Scientist: A tryptophan sits on one of the helices at this site, offering a broad ring and a hydrogen-bond donor. What protein is it part of?

Colleague: A tautomerase cis-CaaD-like domain-containing protein from Xylariales, or possibly one domain of it. Every structure and outcome here is computed rather than measured.

Scientist: The target sequence is: MPLWEIFHTAAAFAAPLSKALLVQNITAYYVNAGLPAFYVNVLFRQMAGEDMWIGGRPAAAFPGADPEPEPLARPFVRLSIQHLAVHQPNETAMVAMCDRIDKWLSPHFEDYDWEYNIEQPPRALWRINGIIPPPSGSEAERKWVEEGRPSKWY

The starting minibinder is: GERLNLEQERDGDKYTFKATVTNEKGDEKKYEKKANEKDFDDAYVEWIKKVKKILKEDEEEELRQ

The predicted pose of the binder on its target:
Amino acid sequence: MPLWEIFHTAAAFAAPLSKALLVQNITAYYVNAGLPAFYVNVLFRQMAGEDMWIGGRPAAAFPGADPEPEPLARPFVRLSIQHLAVHQPNETAMVAMCDRIDKWLSPHFEDYDWEYNIEQPPRALWRINGIIPPPSGSEAERKWVEEGRPSKWY
Amino acid sequence: GERLNLEQERDGDKYTFKATVTNEKGDEKKYEKKANEKDFDDAYVEWIKKVKKILKEDEEEELRQ
């Protein structure tokens, strides 16, 4: 499971379908790597300006705010990403993955400042509908890709 | 409402990025971009930039109506 939690203020993704564009491309990134599409979870969390602070500055103006510190000049997007299905085995592979993710994300964030990090939680602590997800690259995983839903394989 | 459908198709080491934007009236705008393995990332970036432009043009047209 790729889990993407995307924290932003109202100024980010304000245009119609901008969230859908990003979500479909995040999903395509993992589907192209061979994962079932339903592994991909993307959650947008819109934050009031008073609830998101970067470098001690509010991410956006809010009613009753002190004039200092001033809010950020550009909308900021903060992404927390977790990878359960596939872990990168070493630092070189992790950097290469981030380099590719940067390319995939950058056209979506031309007007924003943005930051993300990726965690690789233990695969053993992952369940879908009470089922242990199949090993990466296994025949059962390919069946889940084809069917578009989880099914008992053991 | 507006709908967006993105697809990526593979035929050997050739890829086709497809986008369909459907406005509220049901009019479709389609765009596709072909790539091979060597230029996949660059083609993807150009494809997304074009889709963003199409979405912006549709938004502006709807505001005039």

How do they meet?

Colleague: The binder's first strand runs past target Ala20, Leu21, Gln24 and Asn32. Its helix reaches from target Trp104, that tryptophan, and nearby Arg100 and Lys103, across Pro107 to Pro16 and Leu17. Edits are always in the binder, and each variant is compared with the incumbent, the best design so far.

Scientist: What does p.Glu2Met/p.Arg10Lys/p.Tyr44Asn do?

Colleague: Computed binding goes up sharply, making this the incumbent. On the binder helix, Tyr44 lies against target Asn25 and Trp104; Asn44 stays against the tryptophan and hydrogen-bonds to Asn25. A small amide plausibly suits that polar neighbor, though the edits share the credit. Position 2 touches target Leu17 either way, and position 10 has no lasting contact.

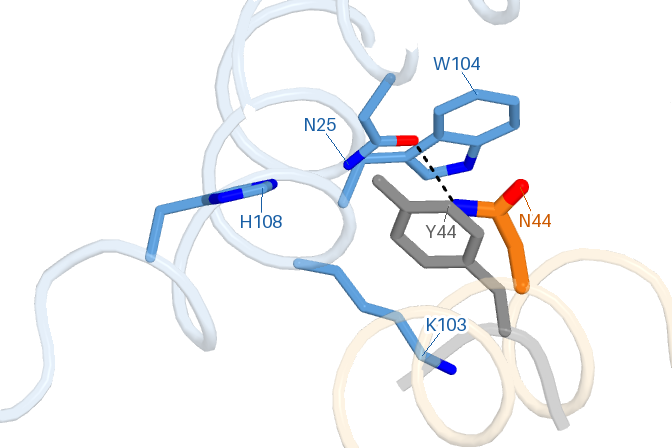
p.Tyr44Asn beside target Asn25, Lys103, Trp104 and His108, with the old side chain gray, the new one orange and target residues blue. The close-ups each come from a single predicted structure, whose polar contacts are dashed; only those that persist from model to model count as bonds in the text.

Scientist: And p.Gln8Met/p.Val51Asp?

Colleague: The pair is expected to hurt badly, and no reliable complex emerges. Strand residue Gln8 only grazes the target in the incumbent, while helix residue Val51 rests on target Leu21. Putting a charge against that leucine is the likelier problem.

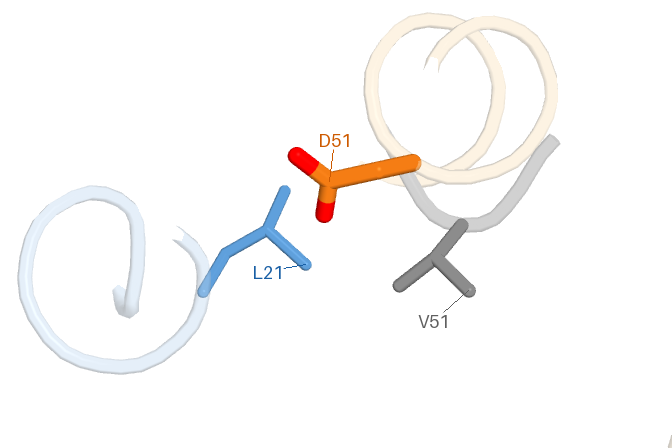
p.Val51Asp near target Leu21, overlaid on the earlier design's pose.

Scientist: What about p.Leu4Met/p.Leu6Val/p.Lys49Arg?

Colleague: Computed binding goes down. Both strand positions keep their backbone hydrogen bonds to target Gln24, although Met4 otherwise trades contact with Gln24 for Leu17. On the helix, Arg49 leaves target Pro107 for a salt bridge with Glu110, and binder Asp41 loses its hydrogen bond to Trp104. The new bridge apparently cannot compensate.

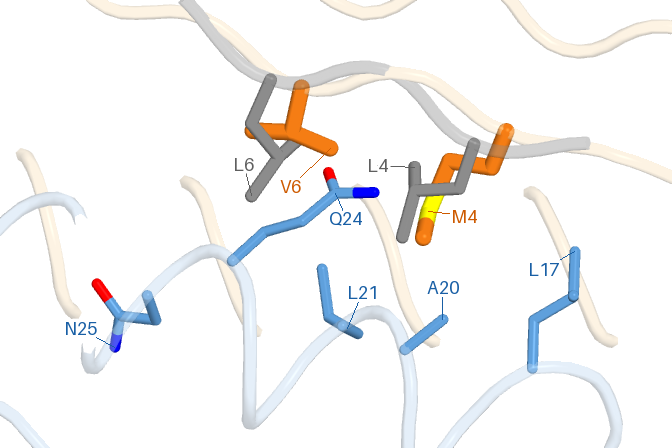
p.Leu4Met/p.Leu6Val with target Leu17, Ala20, Leu21, Gln24 and Asn25.

Scientist: How does p.Leu4Ala/p.Ile48Val fare?

Colleague: Computed binding falls steeply. Leu4 covers target Ala20, Leu21 and Gln24, whereas alanine merely brushes Leu17 and loses the backbone bond. Mid-helix, Val48 retains target Leu21, Pro107 and His108 but misses Asn25. Both smaller side chains probably leave space unfilled, despite new contacts elsewhere.

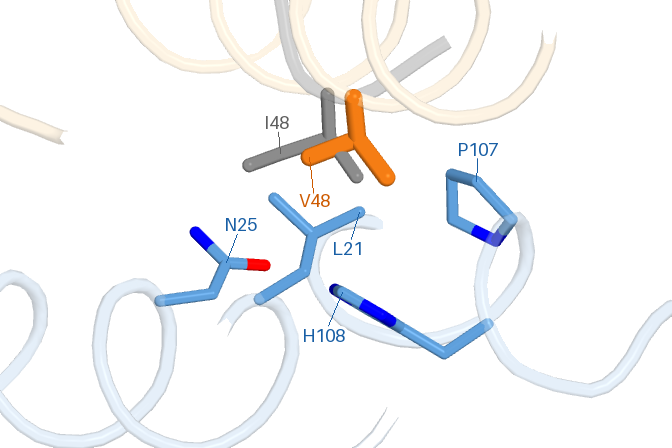
p.Ile48Val among target Leu21, Asn25, Pro107 and His108.

Scientist: Take p.Asn44Glu/p.Leu55Met.

Colleague: That is expected to hurt a great deal. Glu44 keeps the contacts with target Asn25 and Trp104, and Met55, further along the helix, adds Leu21 to Leu17. However, binder Phe40 leaves Trp104 and Asp41 loses its hydrogen bond there. The longer, charged glutamate may be unsettling its neighbors.

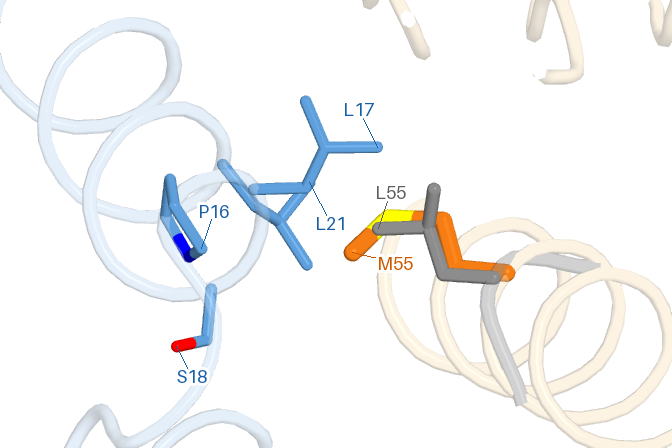
p.Leu55Met beside target Pro16, Leu17, Ser18 and Leu21.

Scientist: What happens with p.Ile48Trp/p.Lys49Leu?

Colleague: Computed binding drops a long way. Trp48 keeps the isoleucine's partners, reaches target Gln24 and hydrogen-bonds to Asn25, while Leu49 stays on Pro107. But binder Leu4 and Leu6 lose their backbone bonds to Gln24, suggesting that the bulky ring pushes the strand away.

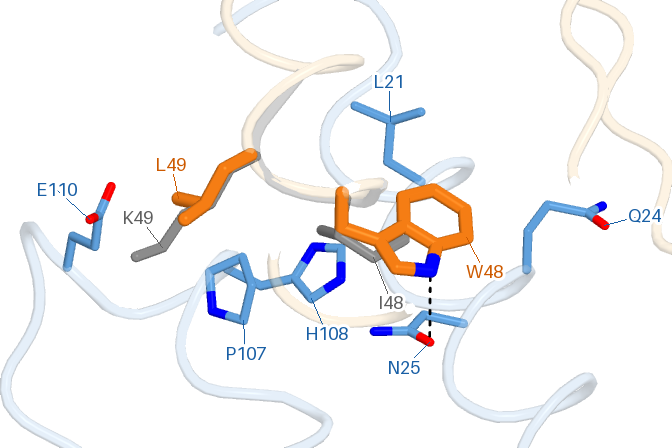
p.Ile48Trp/p.Lys49Leu with target Leu21, Gln24, Asn25, Pro107, His108 and Glu110.

Scientist: And p.Arg3Leu/p.Asp42Glu?

Colleague: They are expected to hurt. Strand position 3 hardly meets target Leu17 with either residue. Helix residue Asp42 forms a salt bridge with target Lys103 that Glu42 does not sustain, so reach may matter as well as charge.

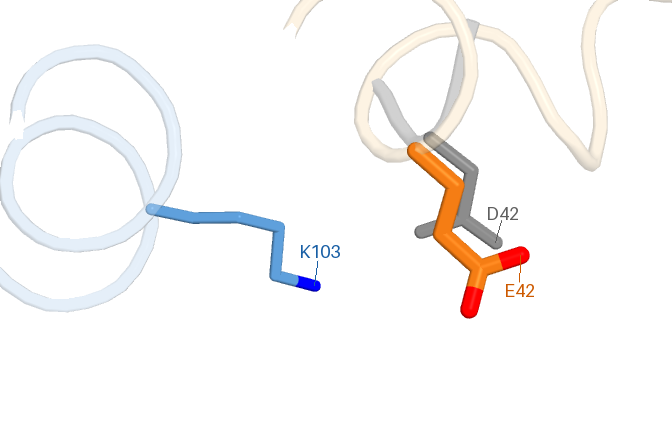
p.Asp42Glu near target Lys103.

Scientist: What of p.Leu4Asn/p.Phe40Asn/p.Lys49His?

Colleague: Computed binding goes far down, and the binder cannot be placed with confidence. The edits replace Leu4 on target Ala20 and Leu21, Phe40 on Asn32 and Trp104, and Lys49 on Pro107. Giving up so much nonpolar surface probably costs, but the blame cannot be divided.

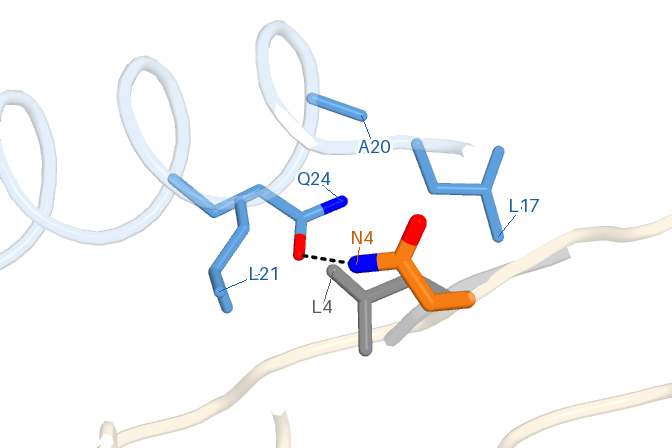
p.Leu4Asn with target Leu17, Ala20, Leu21 and Gln24.

Scientist: Consider p.Leu4Glu/p.Tyr15Phe/p.Asp41Tyr.

Colleague: They are expected to hurt severely. Glu4 gains a hydrogen bond to target Gln24 but abandons Ala20 and Leu21. Tyr41 stays near target Arg100 and Trp104 without the aspartate's salt bridge to the former or hydrogen bond to the latter. Both losses plausibly count. Position 15, on the second strand, gives up only a faint touch of target Asn32.

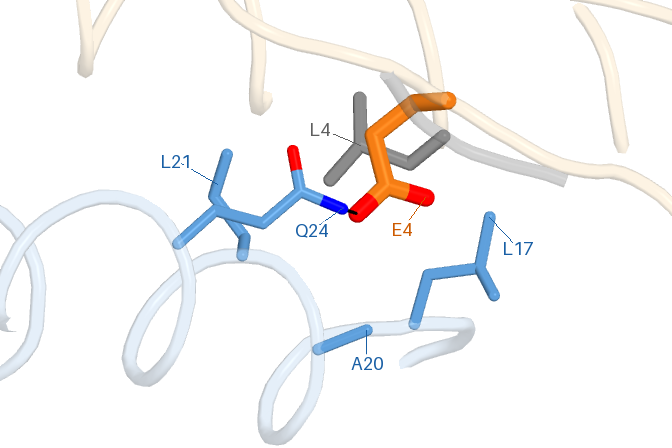
p.Leu4Glu beside target Leu17, Ala20, Leu21 and Gln24.

Scientist: How about p.Asn44Leu/p.Leu55Glu/p.Glu59Asp?

Colleague: Computed binding plunges, leaving no trustworthy arrangement to inspect. Leucine cannot make the side-chain hydrogen bond from Asn44 to target Asn25, Glu55 puts charge where Leu55 meets target Leu17, and Asp59 shortens the residue lying against Pro16. Any of these could contribute.

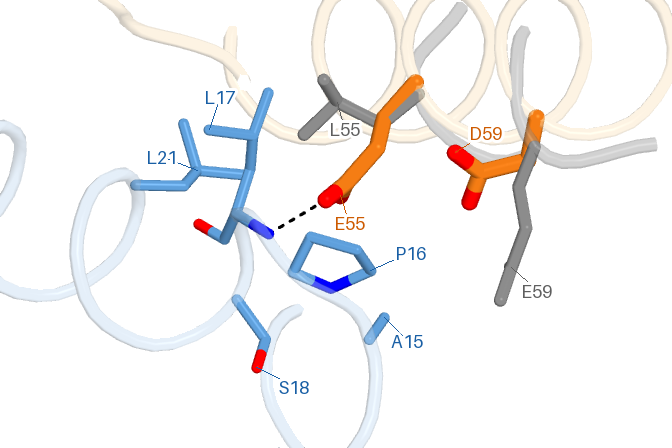
p.Leu55Glu/p.Glu59Asp with target Ala15, Pro16, Leu17, Ser18 and Leu21.

Scientist: And p.Met2Val/p.Phe40Tyr?

Colleague: Computed binding goes down. Val2, in the opening loop, still touches target Leu17, and Tyr40 still meets Asn32 and Trp104. Binder Leu4 slips off target Ala20, but otherwise the contacts explain little.

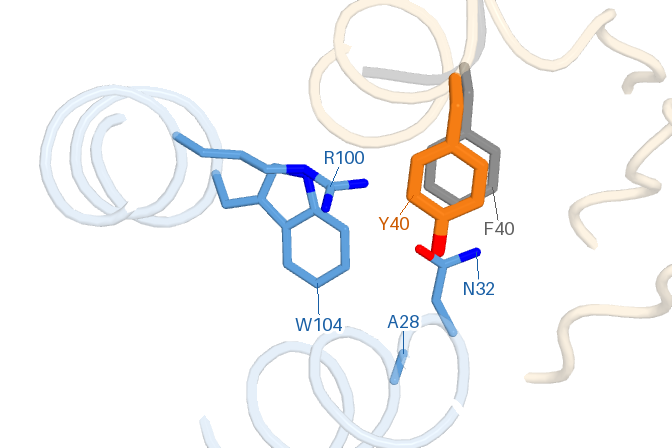
p.Phe40Tyr among target Ala28, Asn32, Arg100 and Trp104.

Scientist: What does p.Asp41Gln/p.Leu55Met give?

Colleague: It is expected to hurt. Neutral Gln41 rests against target Lys103 and Trp104, but the Arg100 salt bridge and the Trp104 hydrogen bond disappear. Met55 again adds target Leu21. The missing carboxylate is a reasonable suspect, though methionine is not cleared.

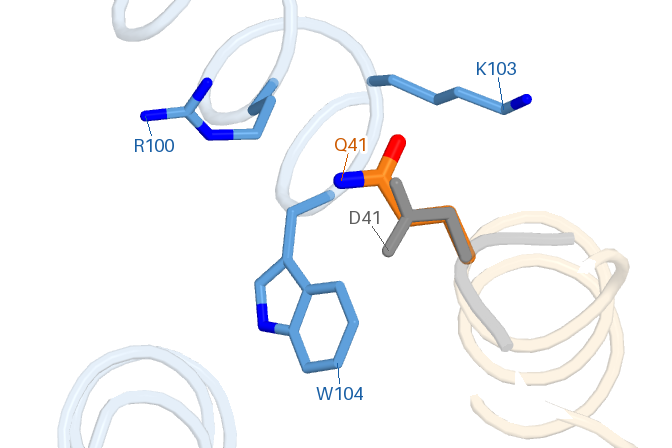
p.Asp41Gln with target Arg100, Lys103 and Trp104.

Scientist: What about p.Leu6Met/p.Phe40His?

Colleague: Computed binding goes up, and this becomes the incumbent. Met6 touches target Leu21 as well as Gln24, although the backbone bonds from positions 4 and 6 to Gln24 go. His40 keeps target Asn32 and Trp104, and binder Asp41 gains packing against that tryptophan. Methionine's reach may help, as may a smaller, more polar ring beside an asparagine; neither edit is seen alone.

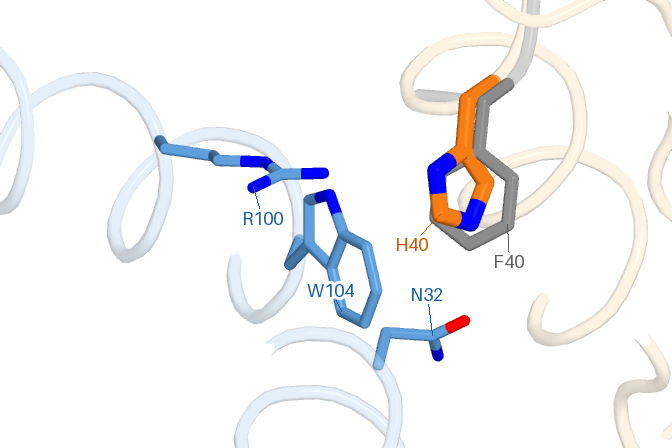
p.Phe40His beside target Asn32, Arg100 and Trp104.

Scientist: From there, p.Met6Leu/p.His40Asp/p.Val45Leu?

Colleague: That is expected to hurt heavily. Leu6 gives up target Leu21, though the strand's backbone bonds to Gln24 return. Helix residue Leu45 adds target Pro107 to Lys103. Asp40 holds no stable contact, and binder Asp41 loses its Trp104 hydrogen bond, so removing the ring may be the main cost.

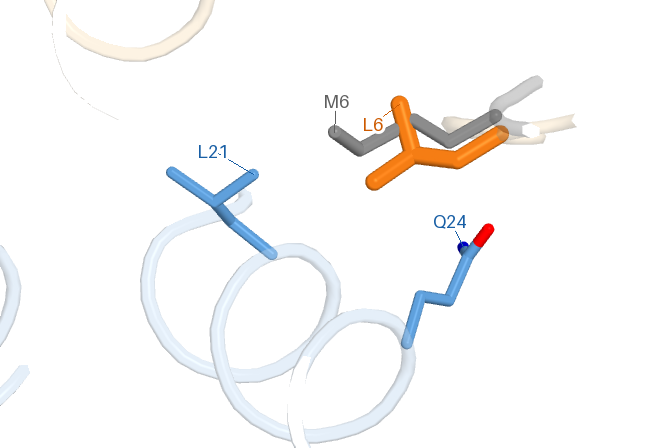
p.Met6Leu with target Leu21 and Gln24.

Scientist: And p.Asp41Phe/p.Leu55Ala?

Colleague: Computed binding goes down markedly. Phe41 lies against target Arg100, Lys103 and Trp104 as the aspartate does, but forms neither salt bridge nor hydrogen bond. Ala55 only skims target Pro16 and Leu17. Both ends of the helix seem to lose their grip.

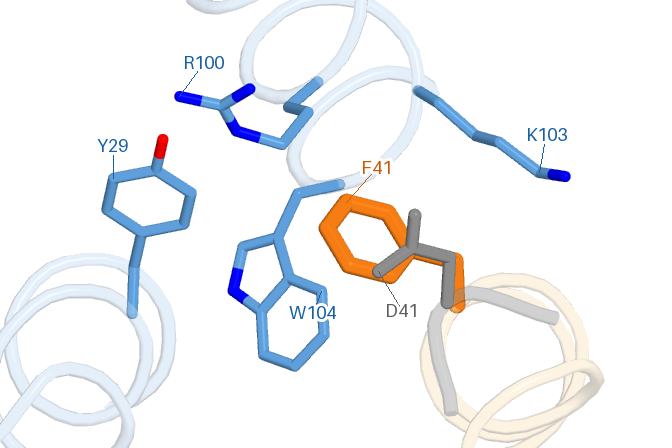
p.Asp41Phe among target Tyr29, Arg100, Lys103 and Trp104.

Scientist: How does p.Gln8Thr/p.Lys52Leu do?

Colleague: It is expected to hurt greatly. In this incumbent Gln8 hydrogen-bonds to target Asn32, which the shorter threonine does not. Helix residue Lys52 lays its carbon chain on target Leu21, hydrogen-bonds to the Pro107 backbone and pairs with Glu110. Leucine offers only nonpolar contact with Leu21 and Pro107. Binder Asp41 also loses its Trp104 bond.

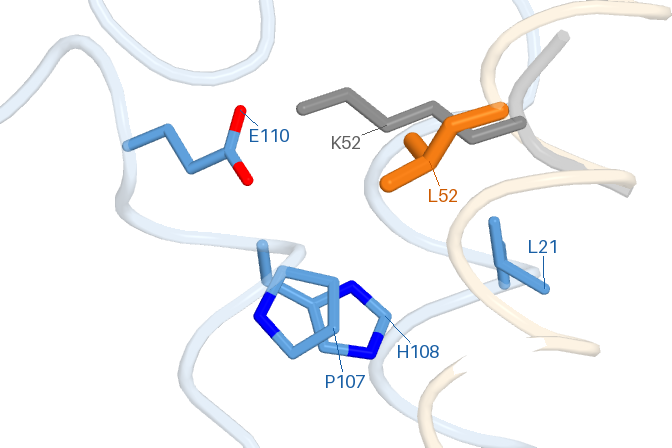
p.Lys52Leu with target Leu21, Pro107, His108 and Glu110.

Scientist: And p.Gln8Thr/p.Lys52His?

Colleague: Computed binding again falls far. His52 keeps only target Leu21, presumably lacking lysine's reach and dependable charge, and the bond from binder Asp41 to Trp104 goes again. Both variants share Thr8, so the cost of replacing lysine cannot be separated out.

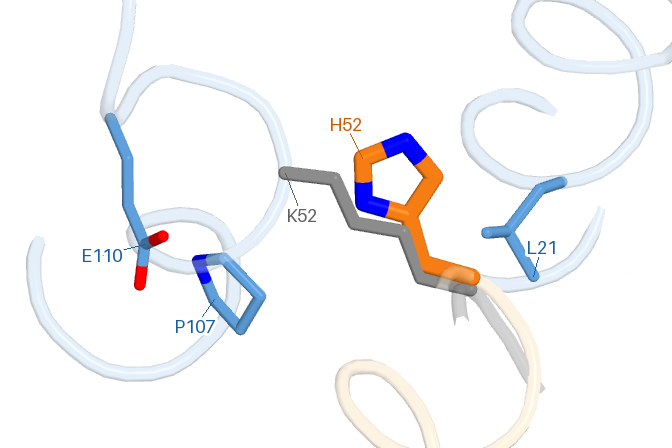
p.Lys52His beside target Leu21, Pro107 and Glu110.

Scientist: Which design comes out best overall?

Colleague: The one carrying p.Glu2Met/p.Leu6Met/p.Arg10Lys/p.Phe40His/p.Tyr44Asn. Its predicted binding is far above the start's, and its modelled interface is confident.

Its sequence is: GMRLNMEQEKDGDKYTFKATVTNEKGDEKKYEKKANEKDHDDANVEWIKKVKKILKEDEEEELRQ

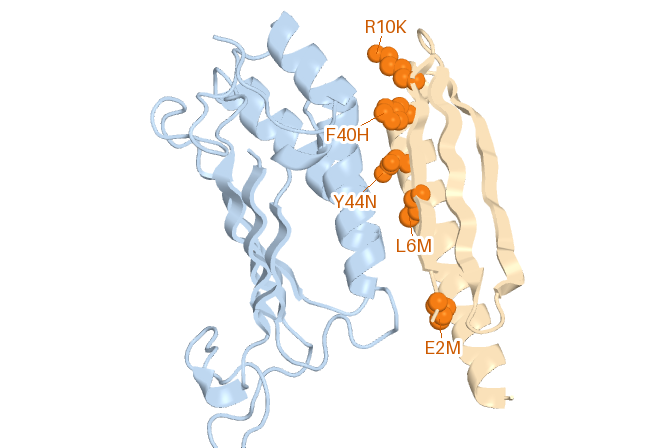
The whole final complex, with the target pale blue, the binder pale orange and side chains that differ from the start as orange spheres.

Scientist: So what does this target want from a binder?

Colleague: The predictions favor nonpolar cover for target Leu17, Ala20 and Leu21, supplied by binder Leu4, Met6, Ile48, Val51 and Leu55. Around target Trp104 they favor a compact ring at position 40, aspartate at 41 to engage Arg100 and the tryptophan, aspartate at 42 for Lys103, and a small amide at 44 for Asn25. Binder Gln8 reaches target Asn32, and Lys52 links Leu21, Pro107 and Glu110.

Because the edits come in groups, each preference is an inference. The predictions argue against shrinking or charging the residues on the leucine patch, crowding position 48, or giving up the polar bonds at 41 and 52. An extra contact is no guarantee of better computed binding, particularly when established ones are lost.